Q: The target is a secoisolariciresinol dehydrogenase-like protein from Pentapetalae, possibly a single domain of it.

Target sequence: MAATAQVLTSITRRLEGKVALITGAASGIEECTAKLFSQNGAKVVIADVQDELGLSVVEAIGPINSTYVHYDVTNEDDVKNAVDKTISI

Starting minibinder: QPPNFILIRNKDGSLSGFAIEREYRGRRSILVFDARTGRIVEAARPDEAEELLRSYPMLPYVRRFLRIVRRVLRR

Predicted complex (target, then binder):
């Protein structure tokens, strides 16, 4: 946990103008990562299979700075769509 | 369990950073890569994370994700 927190801190600094795709971000540490990134100026793409939970994360961050995409890592189209979304916004 | 990914792009569309996260036996391992060099620049448990990525069937997920990222980011 402490080592994970140190790594997350090192990658979140000064994210203004950046867009971050975070998979698994409907829950757990990845949800916390998404919130931390948005607090540091990033727009975030929440990618998960848990649609209701993922949309709740978008509500918490705000729809101006976040969006949700359905994402199953085993589905190549889902992976492409998530990456495309991250690039387009 | 498949790994999780973090992909960060700059305002100009270029790749700013990339991270791979994996949980194994309740322990999380994160590898952060420098987008310019492809080298690991930050890691929680780097020796364990690299070994697990190579030693388990997670490598196909990682290769597929990176292949797609490279294809999309080609300018």
């Amino acid at each position: 946990m402490a080592a994970t927190a140190q790594v997350l801190t090192s990658i979140t600094r000064r994210l203004e103008g950046k867009v971050a795709l975070i998979t698994g971000a409907a829950s757990g540490i990845e949800e916390c990562t998404a919130k931390l990134f948005s607090q540091n100026g990033a727009k975030v793409v929440i990618a998960d299979v848990q649609d209701e939970l993922g949309l709740s994360v978008v509500e918490a961050i705000g729809p101006i700075n976040s969006t949700y995409v359905h994402y199953d890592v085993t589905n190549e189209d889902d992976v492409k769509n998530a990456v495309d979304k991250t690039i387009s916004i | 369990q498949p790994p999780n990914f973090i992909l960060i792009r700059n305002k100009d569309g270029s790749l700013s950073g990339f991270a791979i996260e994996r949980e194994y036996r309740g322990r999380r391992s994160i590898l952060v890569f420098d987008a310019r060099t492809g080298r690991i620049v930050e890691a929680a448990r780097p020796d364990e994370a690299e070994e697990l990525l190579r030693s388990y069937p997670m490598l196909p997920y990682v290769r597929r994700f990176l292949r797609i990222v490279r294809r999309v980011l080609r300018r």

All structures and binding effects here come from computation, not measurement.

In the first step, would P2A with R64E hurt the binder's predicted grip on the target?

A: Yes, it would weaken it greatly. Binder position 2 touches target V73 either way. R64, on the binder's second helix, hydrogen-bonds to the backbone of target V73 and T74. Glutamate loses those bonds and brings negative charge near target E76, whose salt bridge with binder R67 also disappears. Repulsion is a likely cause, and the starting design remains the parent.

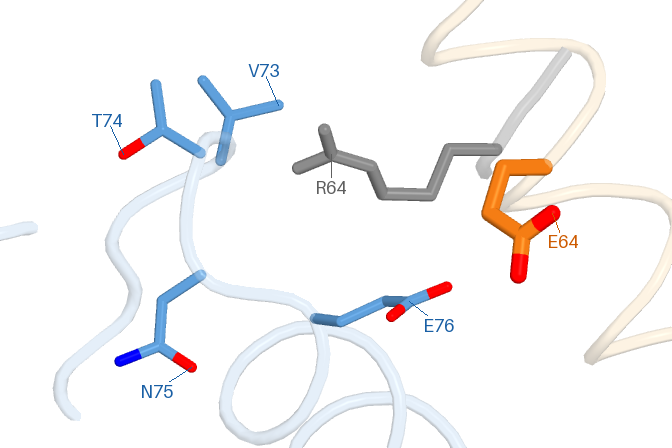
Binder R64E beside target V73, T74 and E76, with the old side chain gray, the new one orange and target residues blue. Here and below, any dashes link polar atoms that lie close in one sampled model; some don't hold up in repeat predictions, and the text doesn't count them.

Q: What happens to predicted affinity when L31I and V72A are introduced?

A: It rises, and this becomes the parent. Binder position 31 has no lasting target contact either way. On the second helix, V72 rests against target V83, D84 and I87, which alanine only grazes. Elsewhere, binder I8 gains contact with target L15. A smaller side chain may let the binder settle better, but neither replacement is tested alone.

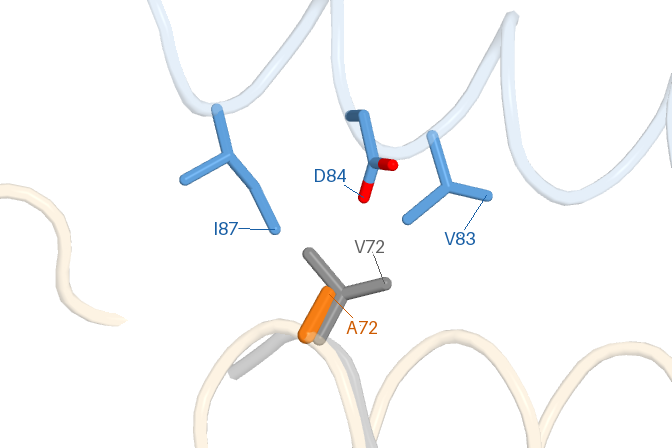
Binder V72A beside target V83, D84 and I87.

Q: Is F5Q with I8L predicted to be better, worse or a tie?

A: Far worse, with no reliable placement on the target. Both sit in the binder's first strand, where F5 pairs its backbone with target T23 and I8 touches target L15 and K18. Losing an aromatic ring and a beta-branched side chain might unsettle that strand, though there are no new contacts to judge by.

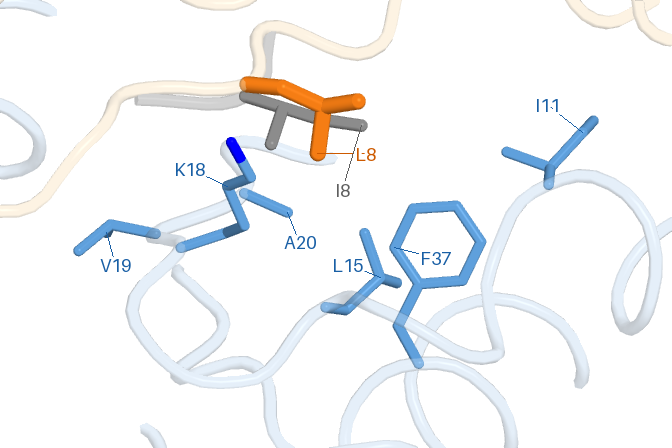
Binder I8L with target L15, K18 and their neighbours.

Q: True or false: E21R with L73M costs some predicted binding.

A: True, binding is lost. On the binder's second strand, arginine turns a like-charge pairing with target E30 into a salt bridge, but binder R28 loses its own bridge to E30. On the helix, methionine gives up L73's hydrophobic contact with target I87. The new bridge may merely displace an existing one.

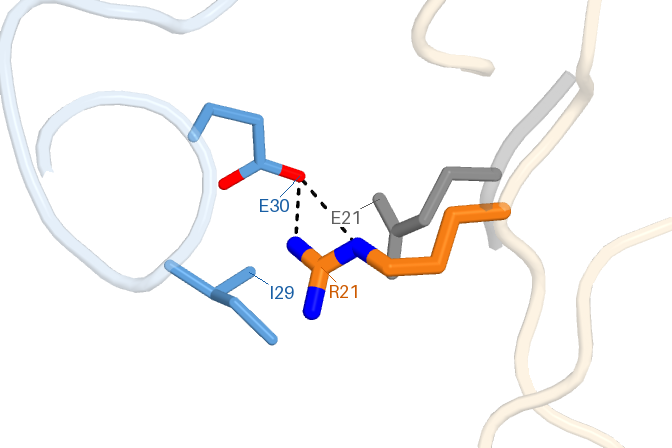
Binder E21R beside target I29 and E30.

Q: Does I6F with N10Q improve predicted binding?

A: No, it's roughly neutral, so the parent stays. In the first strand, phenylalanine trades I6's contact with target F37 for target I22 and T33. The longer glutamine hydrogen-bonds to target K18, while binder S16 stops doing so. Gains and losses seem to cancel.

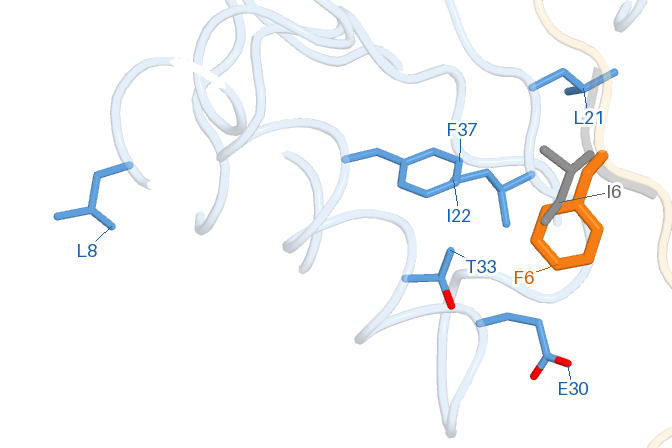
Binder I6F among target I22, T33 and F37.

Q: Do E42Y and A43L make this a better binder in the predictions?

A: No, a much worse one. In the binder's fourth strand, E42 lies against target V7 and A43 brushes it. After the replacements the binder shifts: tyrosine meets target T12, L36 and F37, leucine finds no steady partner, and binder I6 leaves F37. The added bulk may not fit the original arrangement.

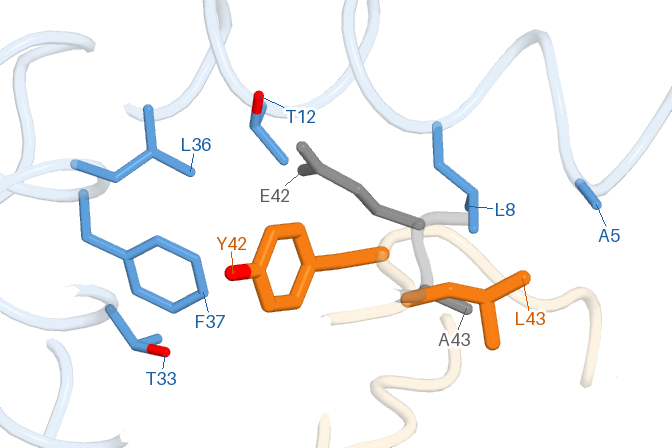
Binder E42Y and A43L near target T12, L36 and F37, with the old binder laid onto the new pose.

Q: Would E21G with Y61H hurt the modelled grip?

A: Yes, it would weaken binding. Glycine removes the negative charge near target E30, but tends to destabilize strands. On the second helix, Y61 covers target V73 and T74, which the smaller histidine hardly reaches. Either change could be responsible.

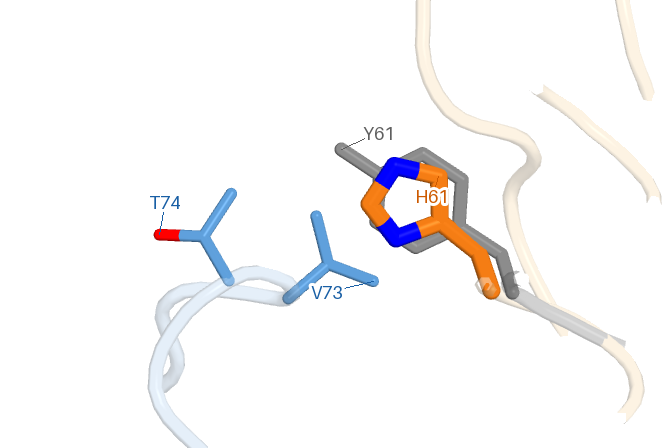
Binder Y61H beside target V73 and T74.

Q: What happens to computed affinity with S16I and A72R?

A: It falls sharply. In the second strand, isoleucine still touches target K18 but cannot make serine's hydrogen bond. Arginine reaches target V83 and I87 and forms a salt bridge with D84, yet binder L73 loses I87. Along with the V72A step, this suggests position 72 prefers something small, although the lost hydrogen bond may also matter.

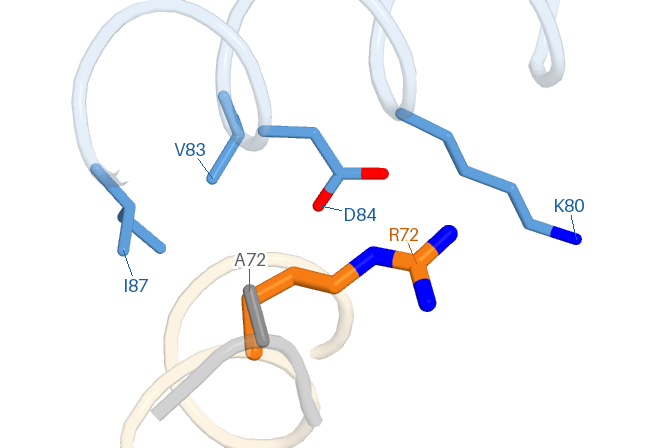
Binder A72R beside target V83, D84 and I87.

Q: Better, worse or tie: what is predicted for Y61L with F65P?

A: Far worse, and no dependable binding arrangement emerges. In the parent, Y61 covers target V73 and T74, and F65 sits against the hydrophobic patch of target L21, V79 and V83. Both rings go, and proline probably disrupts the helix carrying them.

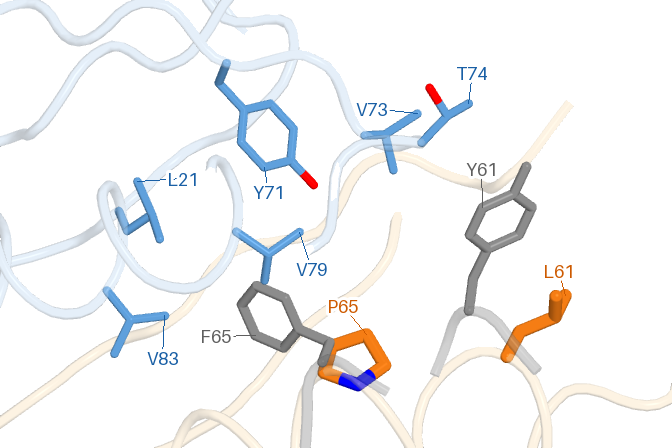
Binder F65P and Y61L near target L21, V73, T74, V79 and V83.

Q: True or false: P3I with I8W costs some predicted binding.

A: False; binding is retained, though the parent stands. Position 3, in the binder's opening loop, is peripheral either way. Tryptophan keeps I8's contact with target L15 and exchanges target K18 for I11 and A20. This hydrophobic area apparently has room for a large ring, without an overall gain.

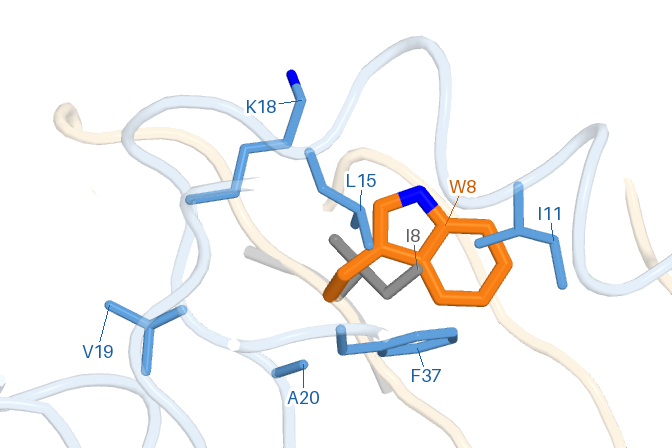
Binder I8W among target I11, L15, K18 and A20.

Q: Does E21A with R22Y improve computed binding?

A: No, it's about neutral, and neither is kept. Alanine removes the charge near target E30, binder position 22 stays off the target, and binder R28 loses contact with target I29. The apparent repulsion at E21 seems to cost little.

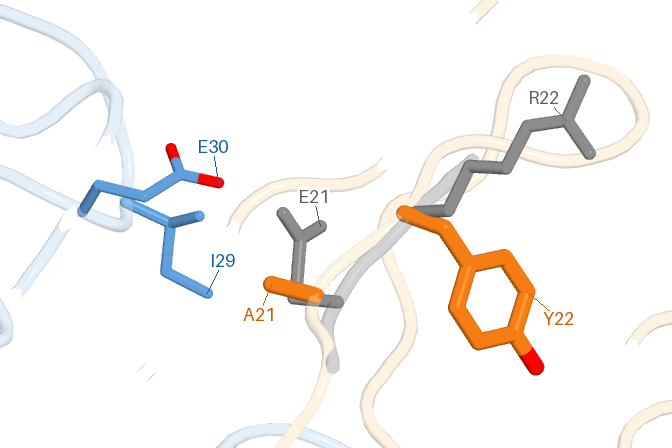
Binder E21A and R22Y near target I29 and E30.

Q: Do P3A and I68L make a better predicted binder?

A: No, a far worse one. Alanine gives up only a glancing contact with target V73. I68, on the second helix, nestles among target E76, V79, K80 and V83, whereas leucine keeps only V79. Binder Y61 also loses target T74. Side-chain shape probably matters here, since leucine is just as large and similarly hydrophobic.

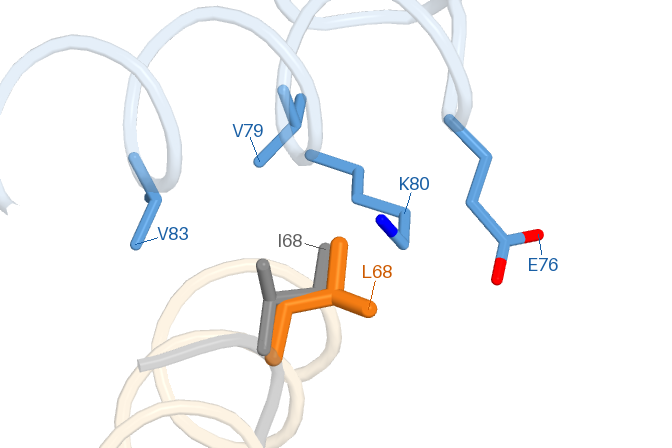
Binder I68L among target E76, V79, K80 and V83.

Q: Would L7W with E21Y hurt the expected grip?

A: Yes, severely. Tryptophan keeps L7's backbone pairing with target L21 and its contact with V83, and extends to T86 and I87. Tyrosine lies against target E30 and hydrogen-bonds to T33. Binder R9 switches a hydrogen bond from the backbone of target I87 to that of T86. These contacts don't explain the drop, though crowding is possible.

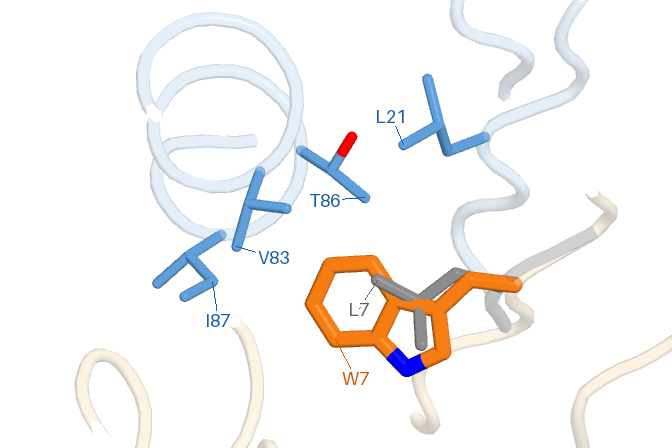
Binder L7W among target L21, V83, T86 and I87.

Q: What happens to predicted affinity with R28K and V32E?

A: It holds steady, so the parent is unchanged. Both lie in the binder's third strand. Lysine preserves arginine's contacts, including the salt bridge with target E30, so either positive side chain seems to serve. Glutamate keeps valine's contact with target I11 and adds a salt bridge to target R14, with no net benefit.

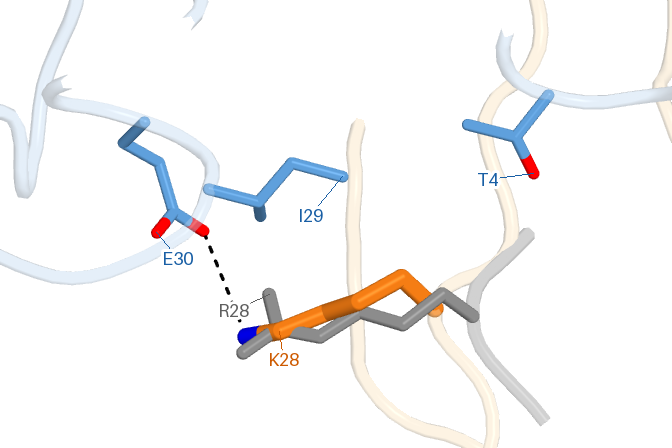
Binder R28K with target T4, I29 and E30.

Q: Is I20V with A44S modelled as better, worse or a tie?

A: Better, and it becomes the parent. Position 20, in the binder's second strand, stays clear of the target. In the loop after the fourth strand, A44 touches target A3 and T4, while serine touches only A3. The contacts don't account for the gain.

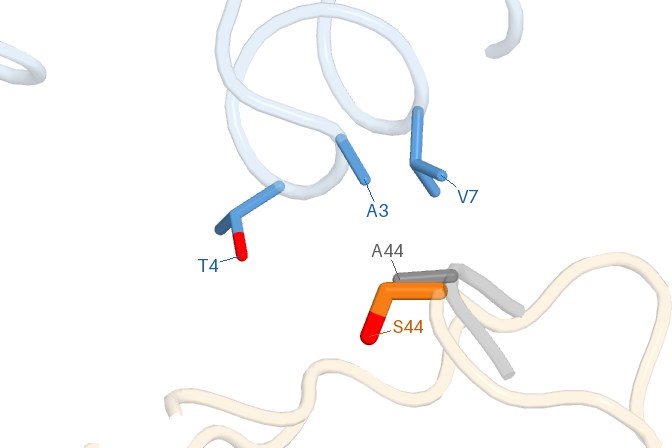
Binder A44S beside target A3, T4 and V7.

Q: True or false: R25N with R75Q costs some predicted binding.

A: False; binding is retained, with no gain to carry forward. Binder loop position 25 has no stable target contact. At the binder's tail, glutamine gives up R75's salt bridge with target D84 but also its like-charge pairing with target K80, effects that may offset each other.

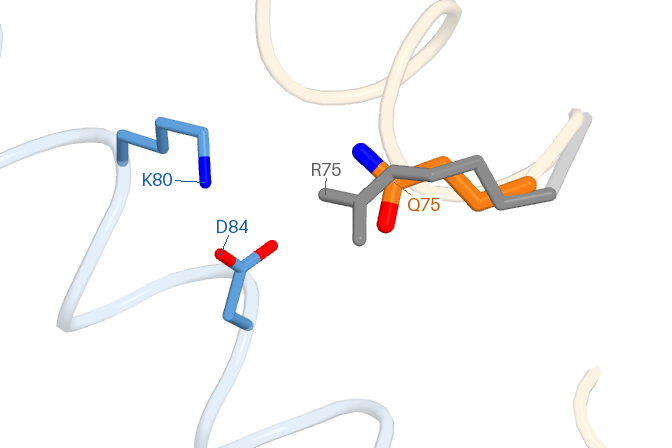
Binder R75Q near target K80 and D84.

Q: Which design comes out best?

A: The one carrying L31I, V72A, I20V and A44S. It is predicted to bind far better than the start, with a confidently modelled interface.

Final sequence: QPPNFILIRNKDGSLSGFAVEREYRGRRSIIVFDARTGRIVEASRPDEAEELLRSYPMLPYVRRFLRIVRRALRR

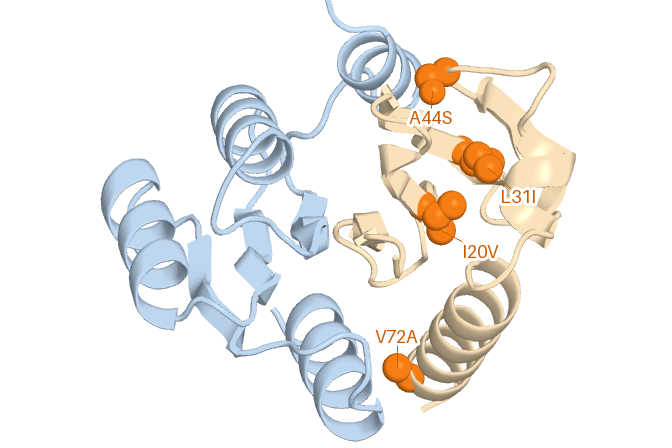
The final complex, with the target pale blue, the binder pale orange and side chains that differ from the start as orange spheres.

Q: What does this target want from a binder?

A: The predictions favor a strand whose backbone pairs through binder F5, L7 and R9 with target T23, L21 and V19, with hydrophobic side chains at binder positions 6 to 8. Alongside it they favor an intact helix: aromatic Y61 over target V73, F65 and beta-branched I68 against target V79 and V83, L73 against target I87, and a small residue at 72. Positive side chains suit binder positions 64 and 67 near target E76, and 28 near target E30.

Because the replacements come in pairs, individual preferences remain inferences. The predictions argue against negative charge near target E76, proline in the helix, and added bulk at binder positions 7, 42, 43 and 72. Extra contacts or salt bridges alone do not reliably improve predicted binding.